# Side-chain requirements for a nanobody against a helical site on a sigma-70 region 4 protein

A helical surface that mixes carboxylates with exposed hydrophobic groups poses a chemical problem: a binder must cover the nonpolar patches without stripping water from charges it cannot pair. The target here, an RNA polymerase sigma-70 region 4 domain-containing protein from *Alloiococcus otitis* ATCC 51267, presents such a surface.

Target sequence: MTPREYFQQCLTLDHAVTEKQNQYELVKASILSASKISDVNVQSSPTRTHEDKLHRLFKLHDDVDKQVDELVDYKLKLSMEVNELSDDRYRMVLSERYFKGKTFEQIAQQHHYSVRWVRKLHEQALRAFEKLFPHKFMRTF

Starting nanobody (VHH, 112 residues): EVQLVESGGGLVQAGGSLRLSCVASGINLRRNFLAWYRQPPGNERDWVATIGSGLTAYADSVKGRFTVSRDNAKNTLYLQMNSLEPEDTATYYCWDFNYDIWGQGTLVTVSS

Folding the sequences together gives this model.
């Protein structure tokens, strides 16, 4: 695993949480719309399809909770490791990119740097991180 | 709109205890790791403690004396401070990393 892949996992986890939360909201909305139709049509009990949607909603909720727990603690662990970097600029670029999800263009604009400089700083920060934690990136043969 | 509000500060004698609270409004803290910082009089802000979902971390100066916790249903962060020392005198701030926002702080004074 490279240092870039190690940090990229923050973005991957955040994306996975967002995707699962969107699925949850869609299923929840489907149930609410069916409930409104049921009230208007005076349906007396849920159908088997309605029970299947409720079971799916429960599973999605549980999956979201587990993924959020993983995301938050992964970010915290990585934030503590980033804080051991001595250069403030390295801590800044890694935090903005991977914990706050900003693009290099956004980081450049907000900190009054060129995009080219931000990309260079990012590469330097990853190399400094690797030197600080060499055991995380060693291969075993 | 988006606010963090600290409370629970006050005057306490050395060896005493205080519990600080930080209530968030306008944001949901569930996806965020959160931190306590403190600013001693005439000094810079120092990190105190950080909490994720189940993972916690503490500055060496407070380990074993302070406990950070969170109540996601109340959207609230806590800091239990035991065995207080005069060196713990500071304004305590909560901080949300994702929104990069701070509360206004709550003053803790520990007398000898």
């Amino acid at each position: 695993m490279t240092p870039r892949e190690y940090f990229q996992q923050c973005l991957t986890l955040d994306h996975a949480v967002t995707e699962k939360q969107n699925q949850y909201e869609l299923v929840k909305a489907s149930i609410l719309s069916a409930s409104k139709i049921s009230d208007v049509n005076v349906q007396s009990s849920p159908t088997r399809t309605h029970e299947d949607k409720l079971h799916r909603l429960f599973k999605l909720h549980d999956d979201v909770d587990k993924q959020v727990d993983e995301l938050v603690d992964y970010k915290l662990k990585l934030s503590m490791e980033v804080n051991e970097l001595s250069d403030d600029r390295y801590r800044m670029v890694l935090s903005e990119r991977y914990f706050k999800g900003k693009t290099f263009e956004q980081i450049a604009q907000q900190h009054h740097y060129s995009v080219r400089w931000v990309r260079k700083l990012h590469e330097q920060a990853l190399r400094a991180f690797e030197k600080l934690f060499p055991h995380k990136f060693m291969r075993t043969f | 709109e988006v606010q963090l509000v600290e409370s629970g500060g006050g005057l306490v004698q050395a060896g005493g205890s205080l519990r600080l609270s930080c209530v968030a409004s306008g944001i949901n803290l569930r996806r965020n790791f959160l931190a306590w910082y403190r600013q001693p009089p005439g000094n810079e802000r120092d990190w105190v403690a950080t909490i994720g979902s189940g993972l916690t971390a503490y500055a060496d100066s407070v380990k074993g004396r302070f406990t950070v916790s969170r109540d996601n249903a109340k959207n609230t962060l806590y800091l239990q401070m035991n065995s207080l020392e005069p060196e713990d005198t500071a304004t305590y701030y909560c901080w949300d990393f994702n929104y990069d926002i701070w509360g206004q702080g709550t003053l803790v004074t520990v007398s000898s």

All structures and binding outcomes described here are computational predictions, not measurements. Numbering runs sequentially along each chain, without an antibody scheme. Each trial mutates the best design so far, called the reference, and is compared with it. Residues belong to the binder unless assigned to the target.

## The CDR3 edge

Trial 1 introduces Phe97Tyr + Asp100Phe, where Phe97 rests on target Phe99 and Asp100 forms a salt bridge with target Lys100. Predicted binding is greatly reduced, and the variant cannot be placed reliably. Loss of the ion pair may contribute, but the mutations are not separated.

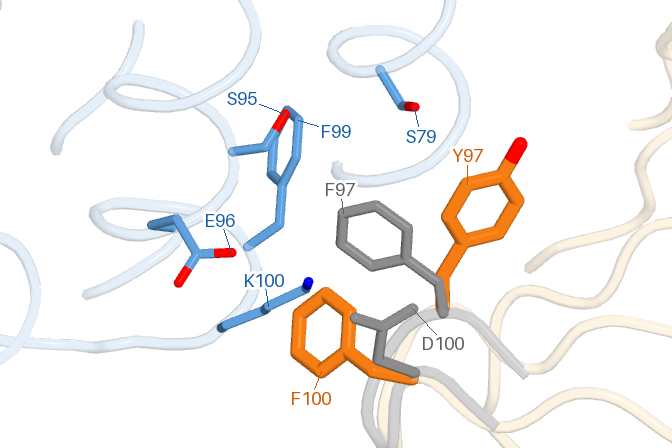
Phe97Tyr + Asp100Phe overlaid on the reference pose near target Phe99 and Lys100, with old side chains gray, new ones orange and target residues blue. These views use one predicted model apiece and draw its polar contacts as dashes; the text goes by what most predictions agree on, which may be fewer bonds.

Trial 2 changes only the partner of target Lys100, through Asp100Lys. The result is a large predicted loss, with no dependable binding geometry. Reversing the charge probably turns attraction into repulsion.

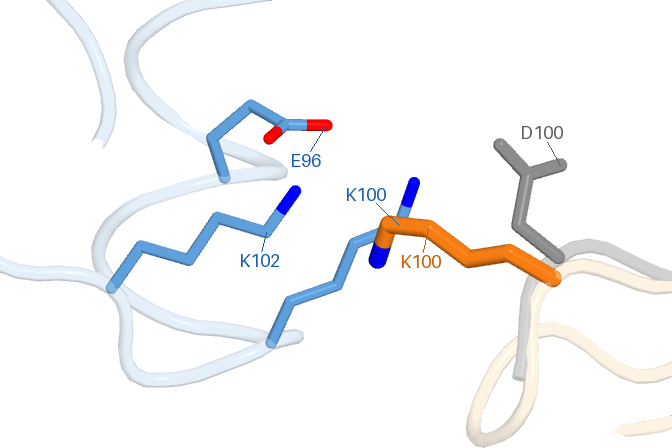
Asp100Lys overlaid on the reference pose, with target Glu96, Lys100 and Lys102.

## CDR1 and CDR2 along the acidic face

In trial 3, Leu55Pro replaces a CDR2 side chain lying against target Asp73 and Leu76. The variant scores far below the reference and has no well-defined placement. Proline restricts the backbone and removes an amide hydrogen, which may distort the loop.

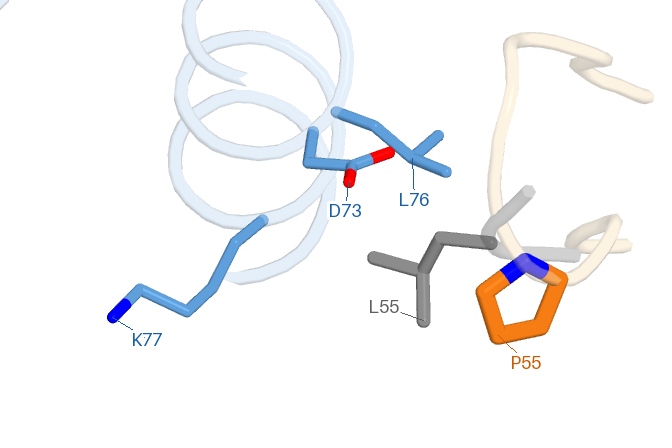
Leu55Pro beside target Asp73, Leu76 and Lys77.

Trial 4 combines Arg31Gln + Phe97Leu. On the target, Arg31 pairs with Asp14, hydrogen-bonds to its backbone and to Thr18, and touches Val17 and Val68; the binder's Phe97 meets target Phe99. The modelled interaction gets much weaker, leaving no trustworthy pose. Glutamine lacks arginine's charge and reach, a plausible cause, although the leucine may share responsibility.

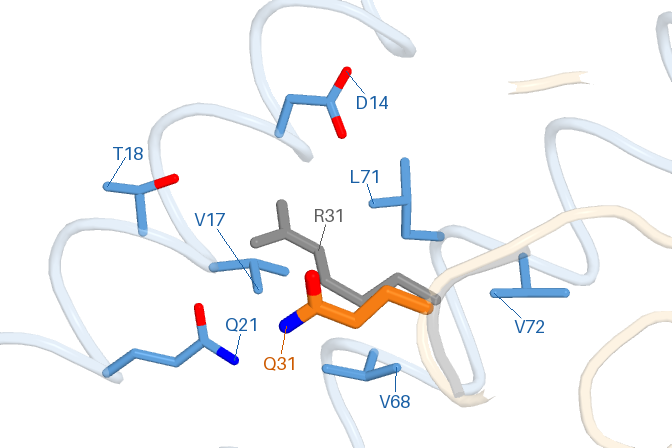
Arg31Gln among target Asp14, Val17, Thr18 and Val68.

Trial 5 tests Arg30His + Ser53Tyr. Arg30 forms salt bridges with target Asp65 and Asp69 and touches target Val68, while Ser53 hydrogen-bonds to target Asp69 and, through its backbone, target Asp73. The pair is expected to reduce affinity sharply, and no reliable complex emerges. A mostly neutral histidine could forfeit the ion pairs, and tyrosine could crowd the helix.

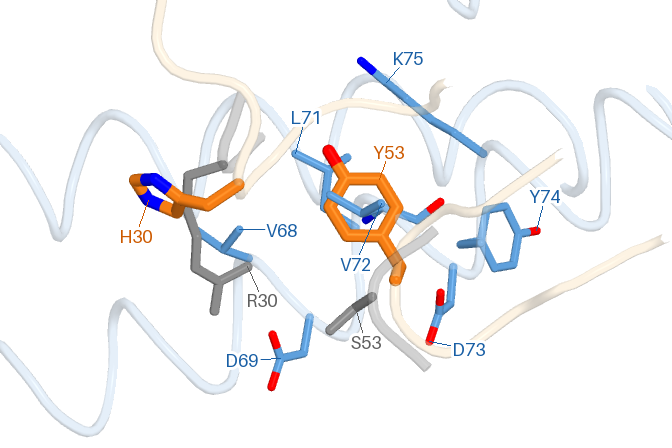
Arg30His + Ser53Tyr overlaid on the reference pose near target Val68, Asp69, Val72 and Asp73.

Trial 6 makes Gly54Lys, at a residue whose backbone hydrogen-bonds to target Asp73. Predicted binding is improved, and the variant becomes the reference. Lys54 keeps that bond and adds no contact, so the contacts do not explain the gain. Longer-range attraction to the acidic surface is one possibility.

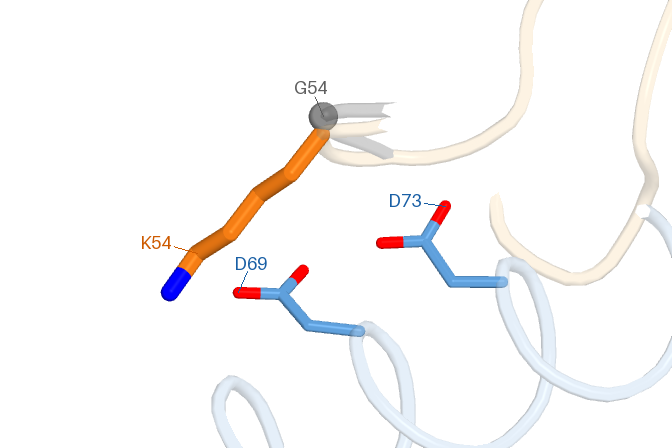
Gly54Lys near target Asp69 and Asp73.

Trial 7 applies Ser53Gly + Tyr99Ser, where Ser53 bonds to target Asp69 and Asp73 and Tyr99 makes no persistent contact. This design scores above the reference, and both mutations are carried forward. Gly53 retains only the backbone bond to target Asp73, while Lys54 now leans on target Asp69. Removing the side chain may let CDR2 settle against the helix, though Ser99 could also contribute.

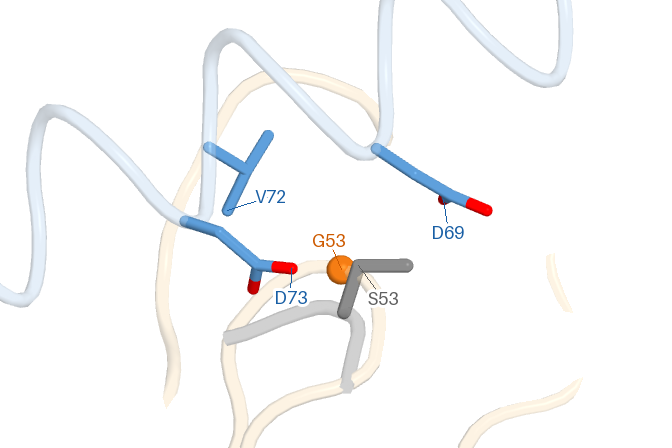
Ser53Gly facing target Asp69, Val72 and Asp73.

Trial 8 brings Arg31Lys + Gly53Pro. In this reference Arg31 engages target Asp14, Val17, Thr18 and Gln21, and the Gly53 backbone bonds to target Asp73. A large predicted loss follows, without a credible pose. Lysine keeps the charge but not arginine's branched array of hydrogen-bond donors, and proline constrains the turn; either could be responsible.

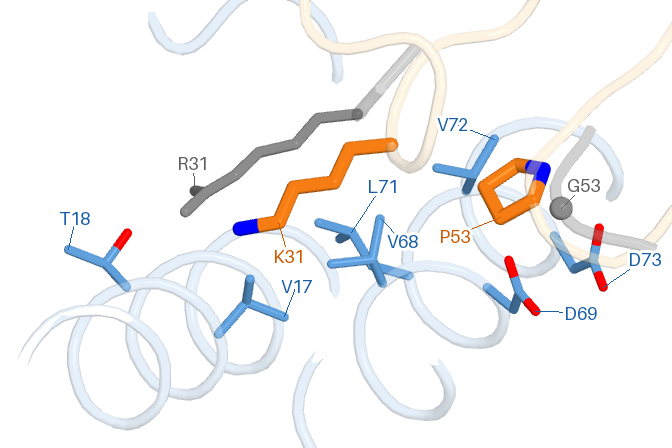
Arg31Lys + Gly53Pro overlaid on the reference pose, with target Val17, Thr18, Asp69 and Asp73.

In trial 9, Arg30Lys + Leu55Gly alters the arginine spanning target Asp65 and Asp69 and the leucine now against target Asp73 and Lys77. Predicted binding is strongly reduced. Lys30 keeps only the contact with target Val68, and Gly55 only a backbone bond to target Asp73. Positive charge alone apparently does not preserve the salt bridges, although the lost leucine packing may matter too.

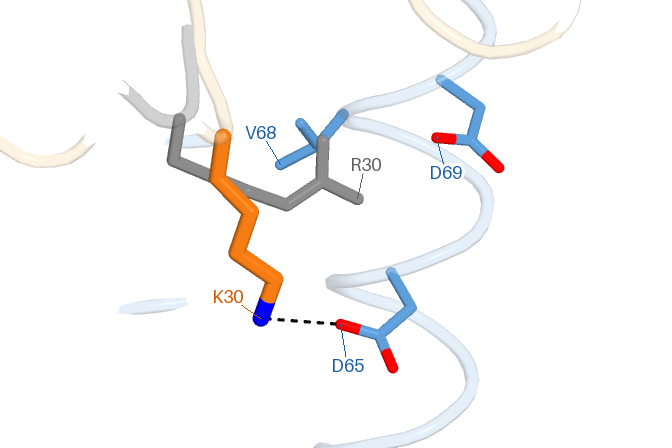
Arg30Lys beside target Asp65, Val68 and Asp69.

Trial 10 examines Gly53Val alone, at the glycine bonded to target Asp73. The variant scores well below the reference, a large drop. Val53 keeps the bond and reaches target Asp69 and Val72, and Arg31 and Trp47 gain nonpolar contacts. However, Lys54 leaves target Asp69, and hydrogen bonds disappear between Leu55 and target Asp73 and between Arg31 and target Thr18. The branched side chain seems to gain packing by displacing its neighbours.

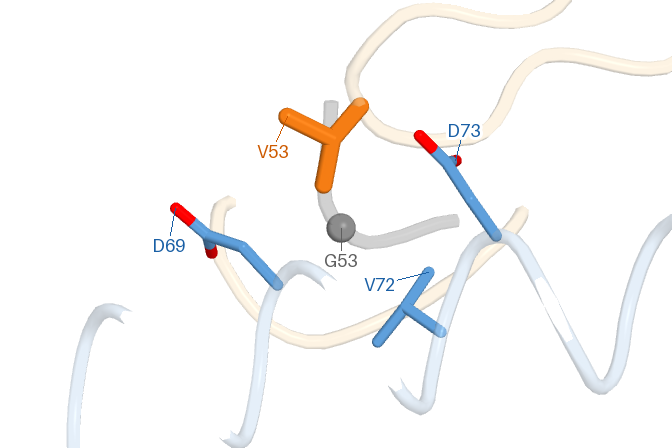
Gly53Val facing target Asp69, Val72 and Asp73.

## The hydrophobic patch and its borders

Trial 11 pairs Phe33Gly + Leu55Phe. Phe33 covers target Lys75, Leu76 and Ser79, and Leu55 touches target Asp73 and Lys77. The modelled interaction gets far weaker. Gly33 only grazes target Val72 and Leu76, while Phe55 keeps target Asp73 and reaches target Met80. Arg31 also loses target Thr18, and Phe97 loses target Lys100. A cavity at position 33 is a likely contributor, but is not tested alone.

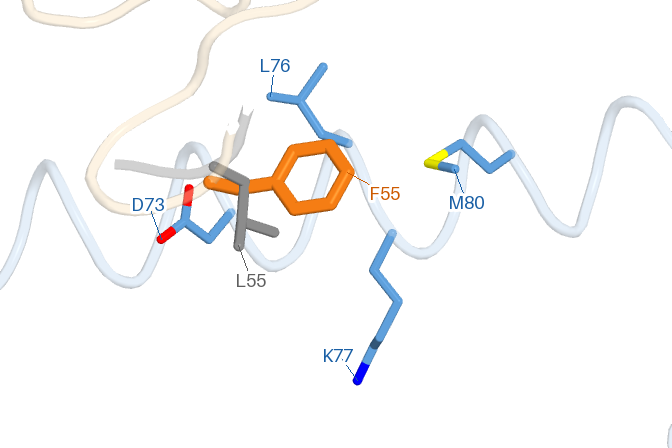
Leu55Phe near target Asp73, Leu76, Lys77 and Met80.

In trial 12, Phe97Ile replaces the ring lying against target Phe99 and Lys100. Predicted binding is essentially unchanged, and the reference stays. Ile97 makes only glancing contact with both, suggesting that close aromatic packing here is dispensable.

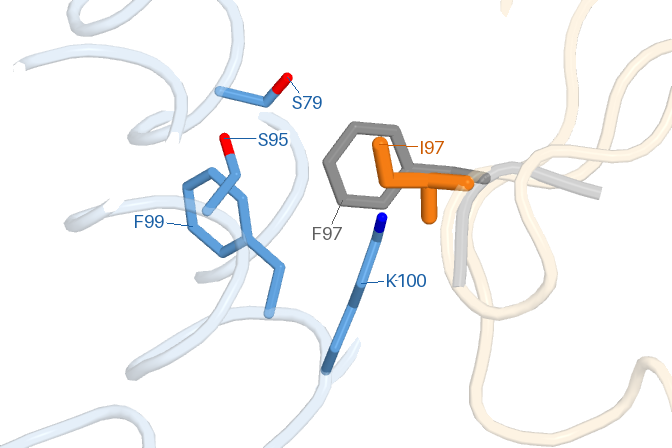
Phe97Ile among target Ser79, Phe99 and Lys100.

Trial 13 introduces Asn32Phe + Asp100Trp. Asn32 just brushes target Val72, and Asp100 has no stable partner in this reference. The combination is expected to reduce affinity substantially. Phe32 remains marginal, Trp100 meets target Lys100 as Phe97 loses it, and binder Arg70 gains a salt bridge with target Asp69. These contacts do not readily explain the loss.

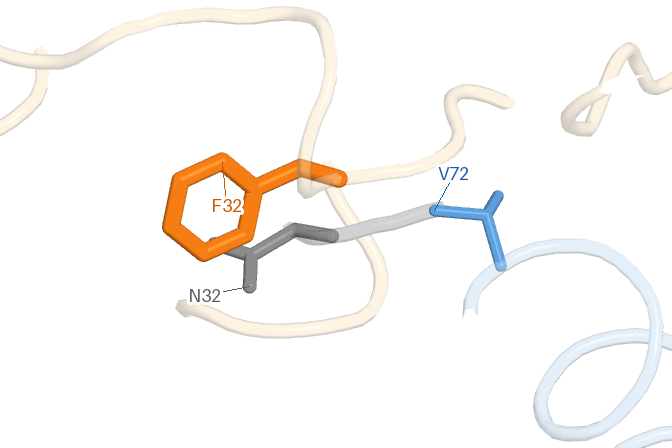
Asn32Phe next to target Val72.

Trial 14 tests Phe33Leu + Phe97Met, exchanging one ring on target Lys75, Leu76 and Ser79 and another on target Phe99 and Lys100. The outcome is a predicted gain, and this design becomes the reference. Leu33 contacts target Val72, Lys75 and Leu76, while Met97 lies against target Ser79 and Phe99. Framework Trp47 now touches target Met80, and Asp100 regains its salt bridge with target Lys100. Slimmer hydrophobic side chains may seat the binder better, but neither mutation can be credited alone.

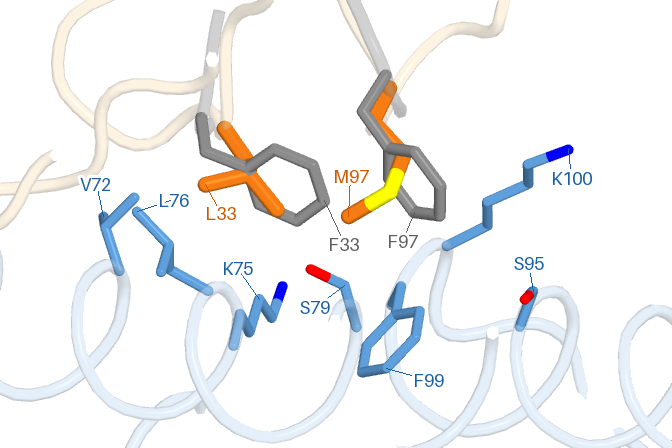
Phe33Leu + Phe97Met with target Val72, Lys75, Leu76, Ser79 and Phe99.

## The CDR2 turn and the CDR3 rim

Trial 15 makes Gly52Val + Asn98Gln. Both original residues have only faint contacts, Gly52 with target Val72, Asp73 and Leu76, and Asn98 with target Lys75, Phe99 and Lys100. The variant scores far below the reference and finds no reliable placement. Light contact need not mean spare room, and either larger residue might disturb its loop.

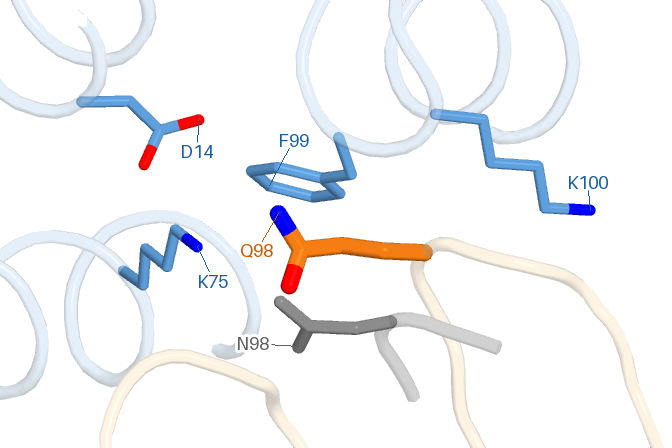
Asn98Gln near target Asp14, Lys75, Phe99 and Lys100.

Trial 16 combines Gly53Ala + Asp100Gly, at the backbone bond to target Asp73 and the salt bridge to target Lys100. Predicted binding is markedly reduced. Ala53 keeps its bond and touches target Asp69, which Lys54 leaves. Arg30 shifts its packing from target Val68 to target Asp65, and Gly100 has no lasting contact. The effect on Lys54 echoes that of valine, so even a methyl group may intrude, though the missing ion pair is an equally plausible cause.

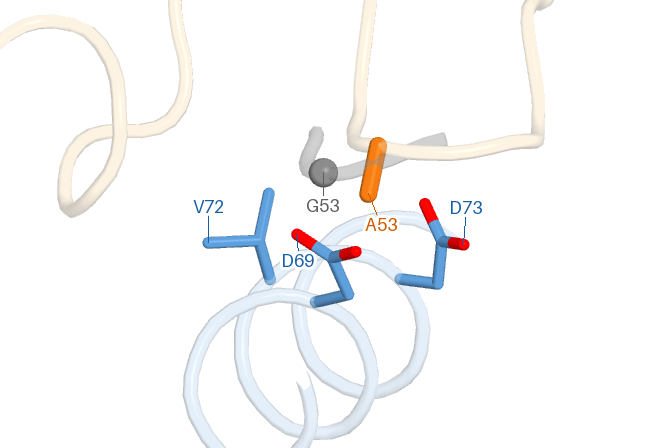
Gly53Ala facing target Asp69, Val72 and Asp73.

In trial 17, Leu55Glu changes a residue that meets target Asp73 through packing and a backbone bond. The modelled interaction is about as strong as before, and the mutation is not kept. Glu55 preserves both contacts despite bringing like charges together, which suggests that backbone geometry matters more here than side-chain identity.

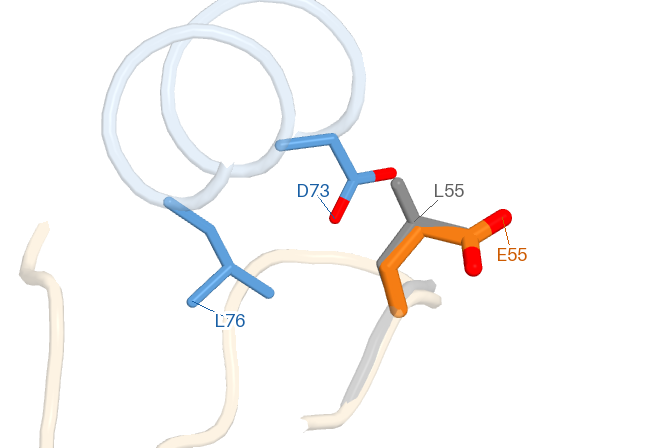
Leu55Glu beside target Asp73 and Leu76.

## The whole interface

The best design is that of trial 14, carrying Phe33Leu + Ser53Gly + Gly54Lys + Phe97Met + Tyr99Ser. It scores far above the starting nanobody, and its interface is predicted with confidence.

Final sequence: EVQLVESGGGLVQAGGSLRLSCVASGINLRRNLLAWYRQPPGNERDWVATIGGKLTAYADSVKGRFTVSRDNAKNTLYLQMNSLEPEDTATYYCWDMNSDIWGQGTLVTVSS

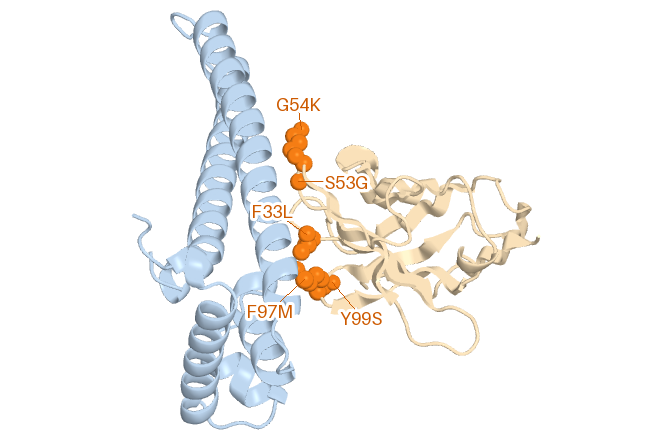
The final complex, with the target pale blue, the binder pale orange and side chains that differ from the start as orange spheres.

The predictions favor arginines at binder positions 30 and 31, the first pairing with target Asp65 and Asp69 and the second with target Asp14. Every replacement, including lysine, accompanies a large predicted loss, though always alongside a second mutation. In CDR2 they favor glycine at 53, lysine at 54 and a backbone that hydrogen-bonds to target Asp73 from positions 53 to 55, with either leucine or glutamate at 55.

Nonpolar coverage comes from Leu33, Trp47, Thr50 and Ala57 along target Val72, Leu76 and Met80, and from Met97 at target Phe99. The aliphatic pair at 33 and 97 is preferred to two phenylalanines, and aspartate at 100 suits target Lys100. The clearest things to avoid are valine at 53, proline at 55 and lysine at 100. Paired mutations also caution against other enlargements of Gly52 or Gly53, removing the side chain at 33, and giving up the carboxylate at 100.